# Mutating a minibinder against a Nostocales chagasin domain protein

The target was the proteinase inhibitor I42 chagasin domain-containing protein from Nostocales.

Target sequence: MKKLAYGTVLASCWLTSWVVSSLAVNDIVSSQSVNTKTITVKKAEFGVLRDDSNSMSFIPTSKVPLKEGKRYGWRIQLQDNQNEVTWREILQLPKLPNTWSTASGENFSISPNGREAVTKRTQLANKGVIENFWTIASGDPTGKHTISVYVDDRRIGFFEFEVVSPKKK

Starting binder: DEYEIEPDDDVAFIYDEDDDIIKAIELDDEDLRNLFLEFIDGNPDGKLTEEELRAFLEEIRRAREEQ

Computed backbone of the complex, before any changes:
Amino acid sequence: MKKLAYGTVLASCWLTSWVVSSLAVNDIVSSQSVNTKTITVKKAEFGVLRDDSNSMSFIPTSKVPLKEGKRYGWRIQLQDNQNEVTWREILQLPKLPNTWSTASGENFSISPNGREAVTKRTQLANKGVIENFWTIASGDPTGKHTISVYVDDRRIGFFEFEVVSPKKK
Amino acid sequence: DEYEIEPDDDVAFIYDEDDDIIKAIELDDEDLRNLFLEFIDGNPDGKLTEEELRAFLEEIRRAREEQ
Repeated sequence: MKKLAYGTVLASCWLTSWVVSSLAVNDIVSSQSVNTKTITVKKAEFGVLRDDSNSMSFIPTSKVPLKEGKRYGWRIQLQDNQNEVTWREILQLPKLPNTWSTASGENFSISPNGREAVTKRTQLANKGVIENFWTIASGDPTGKHTISVYVDDRRIGFFEFEVVSPKKK
Repeated sequence: DEYEIEPDDDVAFIYDEDDDIIKAIELDDEDLRNLFLEFIDGNPDGKLTEEELRAFLEEIRRAREEQ
């Protein structure tokens, strides 16, 4: 798995959240923030990114093509205006990838069985949006994947998706 | 404008001329998959005009509403 770690400036995308996004918000109720009473999720979506350099078009879907260089990930709109948001992402794979592009460290770690990647990031949530994207790399597995997104100890997003091998004629 | 459709078991991916994904259609029932396969048989090079893409998307929408 190749990690696309940084979305510094993000276009607000108010395009329709779809069925996948609805499943991701089932755990938002518990509040644990010391500085903010409760983080409320307005919208959560998963999908693939268009490669247009000037467009941050987000195509909602739970299917990701296994094509090297294609990007996928999640976008979560928080209801309250936020300054900085520290989130933790757990990406779980159905089997080992050939490589992880980032070594373990303070903000990125790989589980002992090699099938979970934990990313931690503090992000200025411009207009309440946080997001993260991954890039398909050679040797990435097909099959069912999950991404869980936490702020403090609350899961604010949960996305199930499948990486599939597209066929060309 | 020219678009490409890539067949797969459970999803049709549609790309523009720059190989950017513009649409993903989940084929989550057999009638949708059969409709997609018939469409691909009619377009074996996988290339679509905008009008052909619009027609395909309308067929998909209609098939989903009949369920």

Nothing was tested in a lab, so all structures and binding outcomes here are computed predictions.

## 1. Phe13→Trp/Asp20→Lys

Owing to Phe13→Trp/Asp20→Lys in the binder, the complex was predicted to weaken. Phe13, on the binder's second strand, had rested against the target's Lys63, Val64, Pro65 and Val164, while loop residue Asp20 lay near the target's like-charged Asp51. The variant could not be placed reliably. Lysine should suit an acidic neighbor, so the bulky tryptophan was the likelier problem, though neither was tried alone.

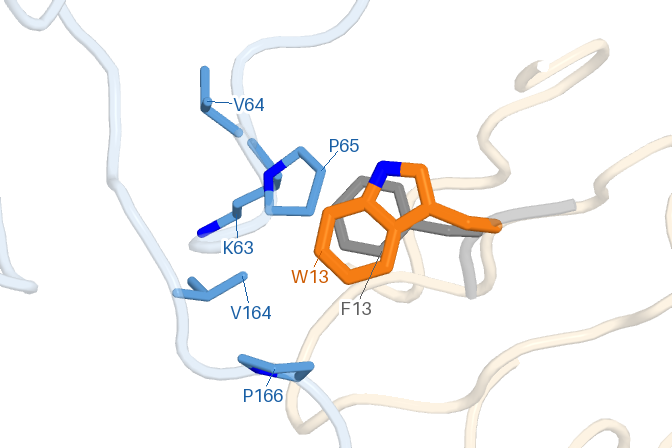
Phe13→Trp beside target Lys63, Val64, Pro65 and Val164, with the old side chain gray, the new one orange and target residues blue. Throughout, dashed lines are the polar contacts of just the one model drawn; the discussion ignores those that don't recur across predictions.

## 2. Phe13→Tyr/Asp45→Glu

Put simply, Phe13→Tyr/Asp45→Glu made the binder stick less tightly in the model. No dependable binding mode emerged. Tyrosine may have pushed a hydroxyl into a largely nonpolar contact, but the mutation of loop residue Asp45, which had only grazed the target's Lys169, could also have contributed.

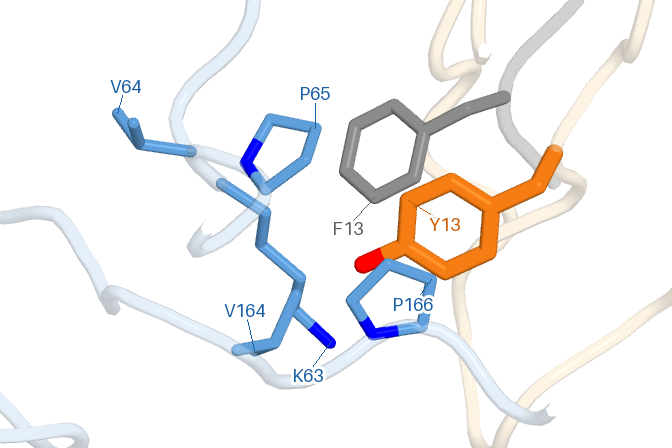
Phe13→Tyr with target Lys63, Val64, Pro65 and Val164.

## 3. Pro7→Gln

For Pro7→Gln, predicted binding deteriorated relative to the running best, still the starting design. Pro7, on the first strand, had lain against the target's Lys167 and shared a backbone hydrogen bond with it. The variant's position was uncertain, perhaps because this design relied on proline's rigidity.

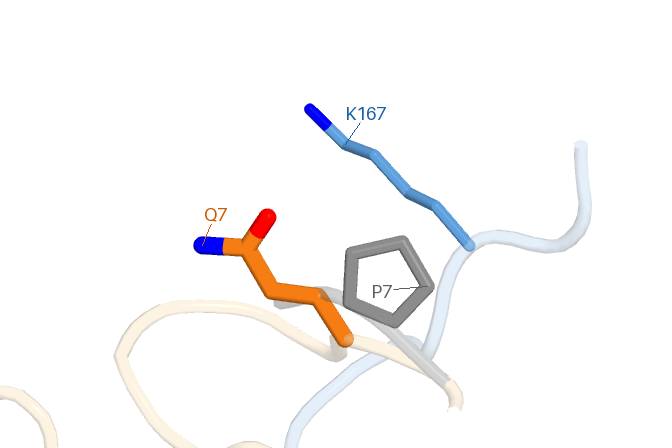
Pro7→Gln overlaid on the earlier design's pose, next to target Lys167.

## 4. Asp8→Tyr/Asp20→Asn

Asp8→Tyr/Asp20→Asn, placed in the running best, shifted predicted binding favorably, and both mutations were kept. On the first strand, Asp8 had touched only the target's Val164, whereas Tyr8 spread across Val164, Ser165 and Pro166. Asn20 merely brushed the target's Arg50, Asp51 and Lys70, but removed the like-charge pairing with Asp51. Broader packing, less repulsion or both could have outweighed the loss of the binder's Phe13 contact with Val164.

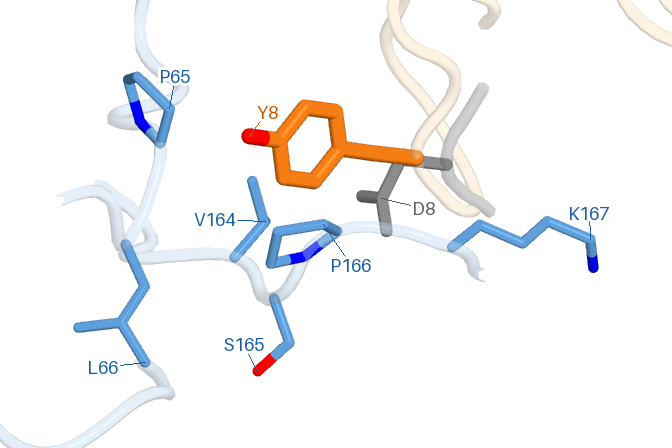
Asp8→Tyr alongside target Val164, Ser165 and Pro166.

## 5. Tyr8→Phe/Val11→Ile

With Tyr8→Phe/Val11→Ile, the modelled complex weakened and had no well-defined arrangement. Position 8 gave up its hydroxyl beside the target's Val164 to Pro166 stretch, and position 11, on the second strand, grew where it met the target's Lys63. Either the missing hydroxyl or crowding could have been responsible.

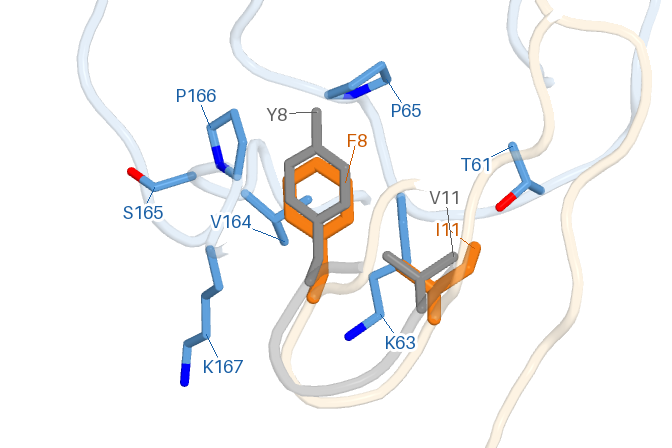
Tyr8→Phe/Val11→Ile near target Lys63, Val164, Ser165 and Pro166.

## 6. Tyr15→Phe/Ile22→Val

In short, Tyr15→Phe/Ile22→Val was predicted to tighten the binder's grip, and this variant became the running best. On the second strand, Tyr15 had been touching the target's Lys67, and Phe15 reached Lys70 as well. Lysine's long hydrocarbon stem makes a reasonable partner for a nonpolar ring. On the third strand, Ile22 had leaned on the target's Arg50, while Val22 only skimmed Arg50 and Ile59.

Elsewhere, the binder's Pro7 regained contact with Lys167. Its Asp9 and Asp10 lost salt bridges to the target's Lys167 and Lys63, respectively, although Asp10 also escaped the target's like-charged Glu162. These mixed changes singled out neither mutation.

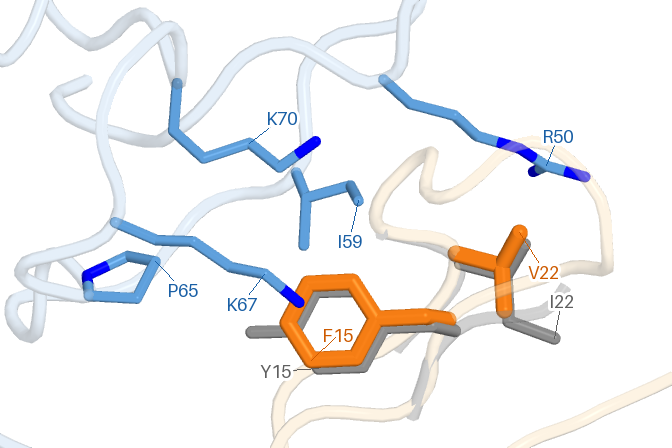
Tyr15→Phe/Ile22→Val with target Arg50, Ile59, Lys67 and Lys70.

## 7. Asp10→Trp/Glu26→Thr

For Asp10→Trp/Glu26→Thr, computed binding fell sharply, and no credible pose remained. Loop residue Asp10 had hardly touched the target's Lys63, but Glu26, on the third strand, had packed against it and hydrogen-bonded to the target's Thr61 and Ser62. Threonine may have been too short for that job, or tryptophan too large for the loop.

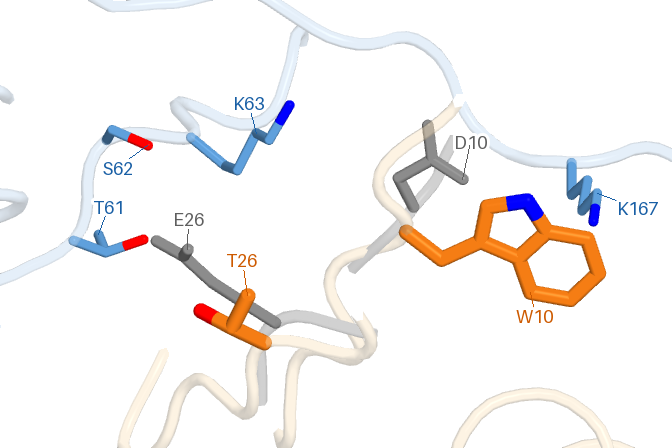
Asp10→Trp/Glu26→Thr overlaid on the earlier pose, near target Thr61, Ser62 and Lys63.

## 8. Asp10→Asn/Phe13→Trp

Introducing Asp10→Asn/Phe13→Trp shifted predicted binding strongly for the worse. The model could not settle on a placement. Tryptophan again replaced the ring lying on the target's Lys63, Val64 and Pro65, suggesting limited room there, though removing the binder's charge at position 10 may also have mattered.

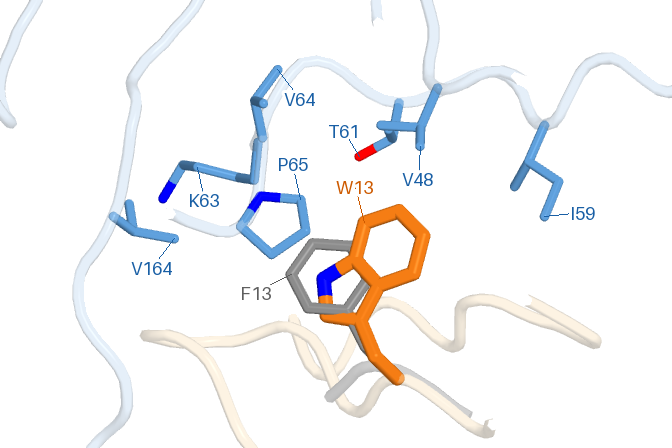
Phe13→Trp among target Lys63, Val64 and Pro65.

## 9. Tyr8→Glu/Asp10→Glu

Owing to Tyr8→Glu/Asp10→Glu, the predicted complex weakened greatly, and its geometry became uncertain. Tyr8 had been covering the target's Pro65, Val164, Ser165 and Pro166, a mostly nonpolar surface ill suited to a carboxylate. Lengthening the binder's Asp10 looked milder but was not tested separately.

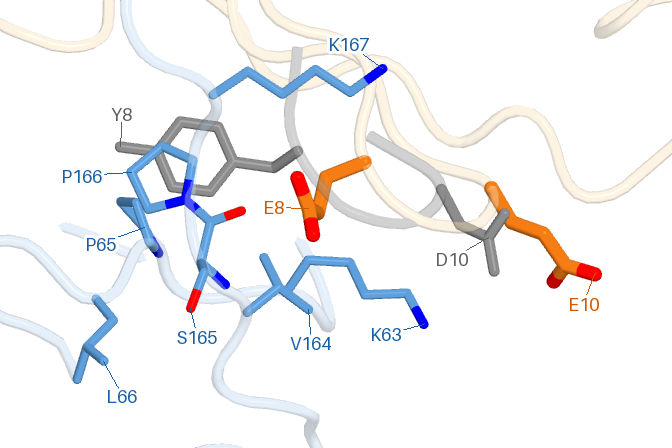
Tyr8→Glu/Asp10→Glu beside target Lys63, Pro65, Val164 and Pro166.

## 10. Pro7→Ala

Put simply, Pro7→Ala loosened the binder's predicted hold. Alanine kept both the backbone hydrogen bond and the packing with the target's Lys167, so local contacts did not explain the drop. Farther away, the binder's Phe15 lost touch with the target's Lys70, hinting at a small change in seating.

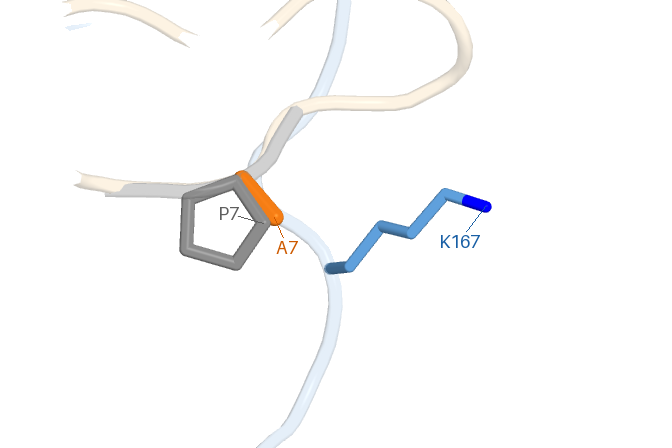
Pro7→Ala next to target Lys167.

## 11. Phe15→Val/Glu26→Tyr

For Phe15→Val/Glu26→Tyr, modelled binding deteriorated. Val15 made no lasting contact where the ring had met the target's Lys67 and Lys70. Tyr26 preserved most of glutamate's interactions, including hydrogen bonds to the target's Thr61 and Ser62 backbone, but lost the other bond to Ser62. The binder's Ile21 and Ala24 also came off the target's Ile59 and Thr61, respectively. Losing the ring at position 15 was a plausible but unisolated cause.

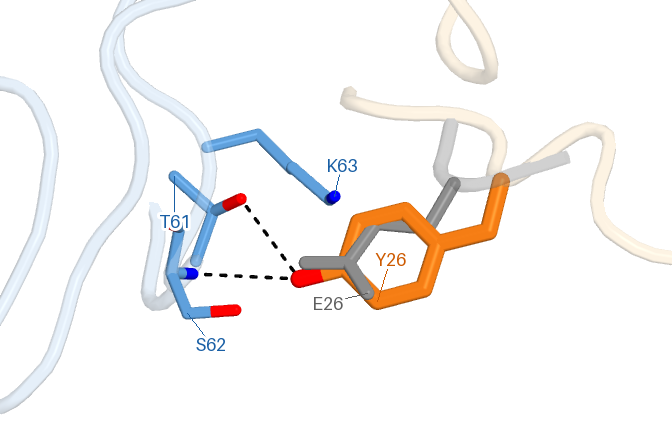
Glu26→Tyr with target Thr61, Ser62 and Lys63.

## 12. Asp10→Tyr/Asp19→Glu

Asp10→Tyr/Asp19→Glu, added to the running best, moved predicted binding far in the unfavorable direction. No trustworthy pose was found. Loop residue Asp19 had formed salt bridges with the target's Lys67 and Lys70, plus a backbone hydrogen bond to Lys70. Glutamate's extra length may have upset that geometry, but the binder's Asp10 was replaced too, as in variants 7 to 9.

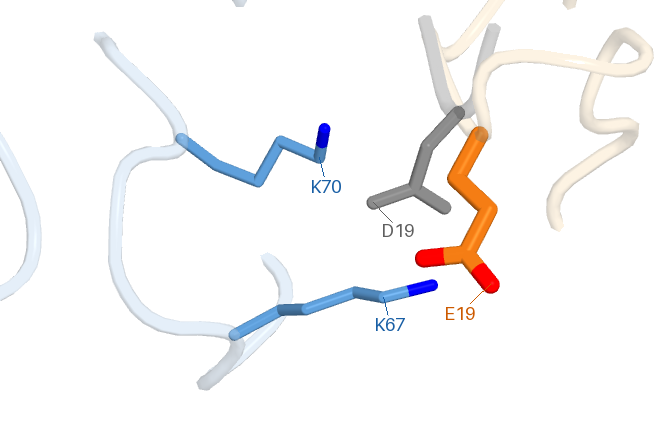
Asp19→Glu overlaid on the earlier pose, beside target Lys67 and Lys70.

## 13. Phe15→Asp

With Phe15→Asp, the complex was predicted to weaken severely, leaving the binder without a clear placement. An acid might seem a natural partner for the target's Lys67 and Lys70. The result suggested that this position instead needed a broad ring against their hydrocarbon stems. Aspartate also favors strands poorly.

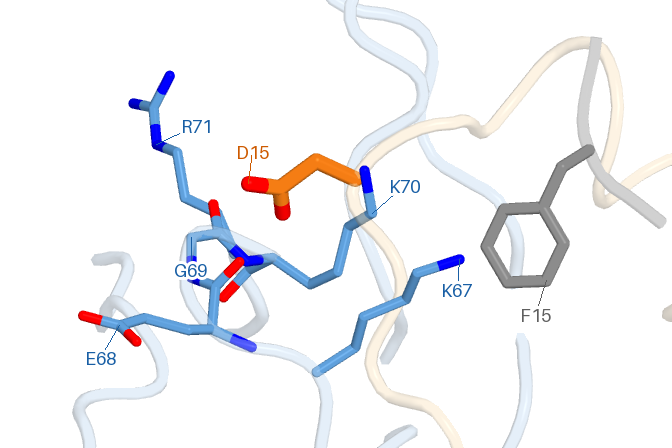
Phe15→Asp overlaid on the earlier pose, near target Lys67 and Lys70.

## 14. Lys23→Pro

In plain terms, Lys23→Pro made the binder stick far less tightly in the model, which gave no convincing complex. Lys23 had only brushed the target's Ile59, so there was little contact to lose. More likely, proline, which lacks a backbone amide hydrogen, distorted the binder's third strand.

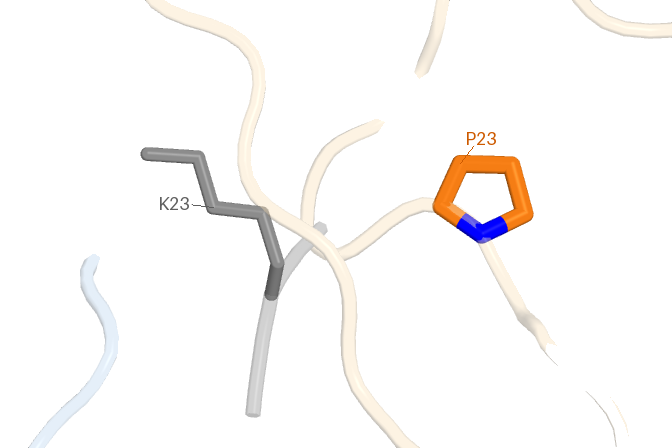
Lys23→Pro overlaid on the earlier pose, with no target residue close enough to draw.

## 15. Val11→Ala

For Val11→Ala, predicted binding improved greatly, and the mutation was carried forward. Alanine still touched the target's Lys63. Meanwhile, the binder's Phe13 recovered its contact with the target's Val164, and the binder's Asp28 gained a salt bridge to Lys63. The smaller side chain probably let the surfaces settle together, which would also fit the setback with isoleucine in variant 5.

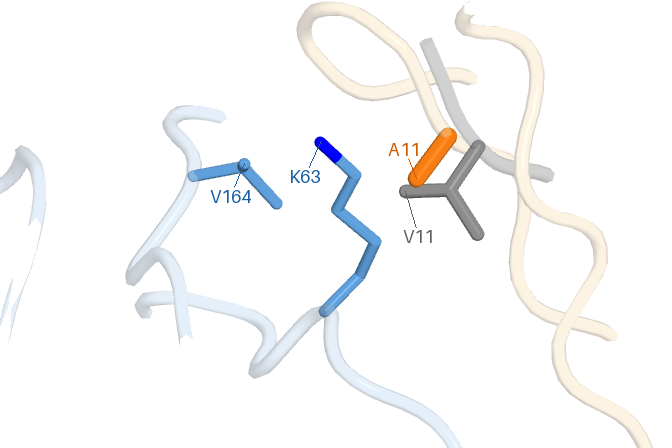
Val11→Ala with target Lys63 and Val164.

## 16. Pro7→Gln

Pro7→Gln, placed in the current running best, left predicted binding about where it was and was not kept. Glutamine retained the backbone hydrogen bond and packing with the target's Lys167. The same mutation had hurt in variant 3, so the remodelled interface perhaps depended less on proline.

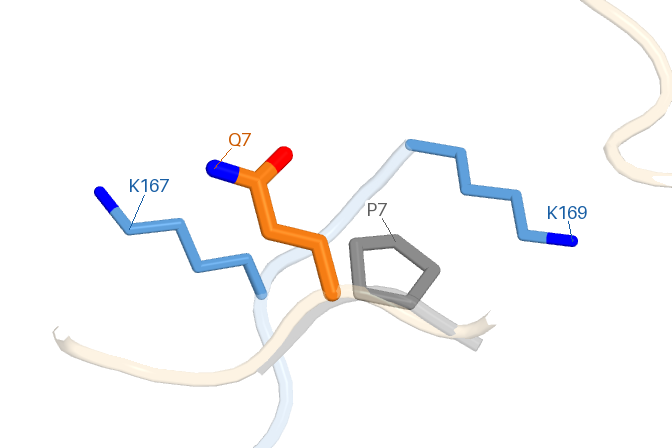
Pro7→Gln near target Lys167 and Lys169.

## 17. Glu52→Gln

With Glu52→Gln, the modelled complex stayed much as before, and the running best was unchanged. This position on the binder's second helix made no persistent target contact with either side chain, so its charge apparently mattered little.

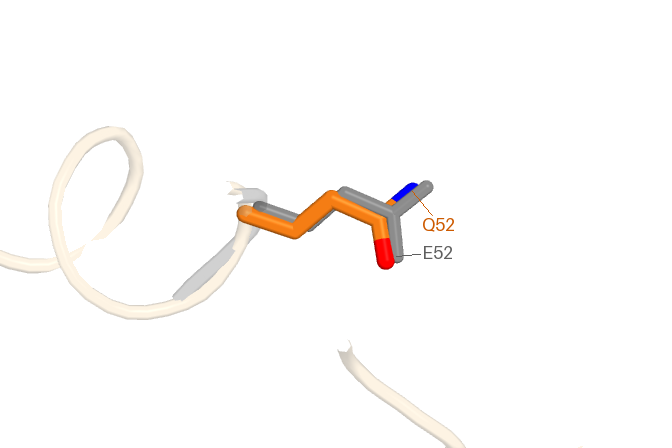
Glu52→Gln, with no target residue within drawing range.

## 18. Pro7→Gln/Lys23→Ala

Put simply, Pro7→Gln/Lys23→Ala made the binder stick more tightly in the prediction, and both mutations were kept. Gln7 held the backbone hydrogen bond to the target's Lys167 but no longer packed against it. Ala23, like lysine, scarcely touched the target's Ile59, and the binder's Glu26 lost its hydrogen bonds to the target's Ser62.

Since Gln7 alone had been neutral in this background, the gain pointed to Ala23, alone or together with Gln7. The contacts did not explain it.

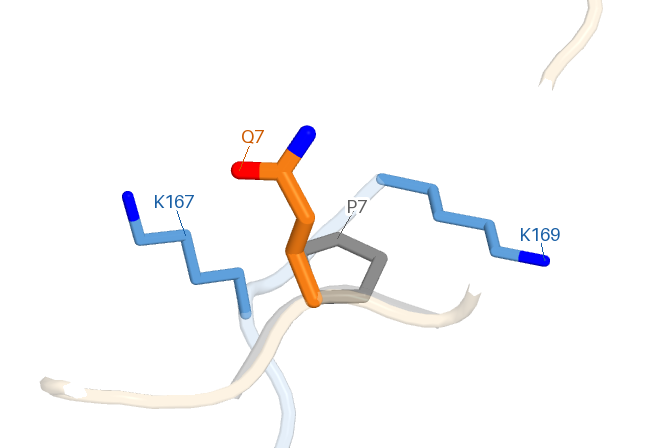
Pro7→Gln beside target Lys167 and Lys169.

## 19. Ala23→Ile

For Ala23→Ile, computed binding deteriorated, so alanine stayed. Isoleucine made no more than the same glancing contact with the target's Ile59. The binder's Glu26 recovered its hydrogen bonds to the target's Ser62, but its Phe13 came away from the target's Val64. The extra bulk may have shifted the binder at the expense of more useful packing.

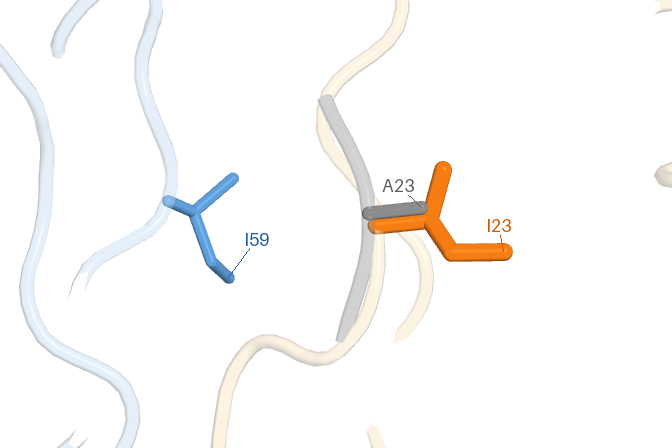
Ala23→Ile next to target Ile59.

## What the predictions favor for this target

Variant 18 was the best overall, with a confidently modelled interface and far better predicted binding than the start. It carried Pro7→Gln/Asp8→Tyr/Val11→Ala/Tyr15→Phe/Asp20→Asn/Ile22→Val/Lys23→Ala.

Final binder: DEYEIEQYDDAAFIFDEDDNIVAAIELDDEDLRNLFLEFIDGNPDGKLTEEELRAFLEEIRRAREEQ

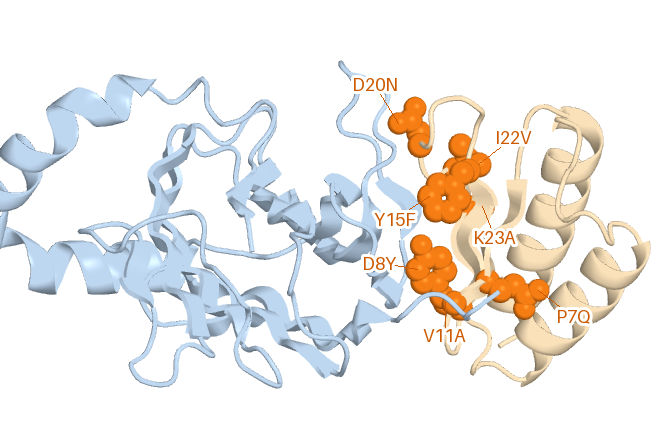
The final complex, with the target pale blue, the binder pale orange and side chains that differ from the start as orange spheres.

The predictions favored aromatic rings at binder positions 8, 13 and 15. Tyr8 covered the target's Pro65 and Val164 to Pro166, Phe13 lay on Lys63 to Pro65 and Val164, and Phe15 rested on Lys67 and Lys70. The binder's Ile21, never mutated, added packing against the target's Val48, Ile59, Pro65 and Lys70.

Around these rings, binder acids met target lysines: Glu6 with Lys67, Asp19 with Lys67 and Lys70, and Asp28 with Lys63. The binder's Glu26 hydrogen-bonded to the target's Thr61, and binder positions 7 and 9 made backbone bonds to the target's Lys167 and Ser165. Alanine was preferred at binder position 11, the clearest single gain, and at 23. Neutral Asn20 suited the target's Asp51, although its benefit was never isolated.

The predictions argued most directly against aspartate at binder position 15, proline or isoleucine at 23, and alanine at 7. Variants that enlarged Phe13, put glutamate at 8 or replaced Asp10, Asp19 or Glu26 also fared worse, but each carried a second mutation, so those warnings were less certain.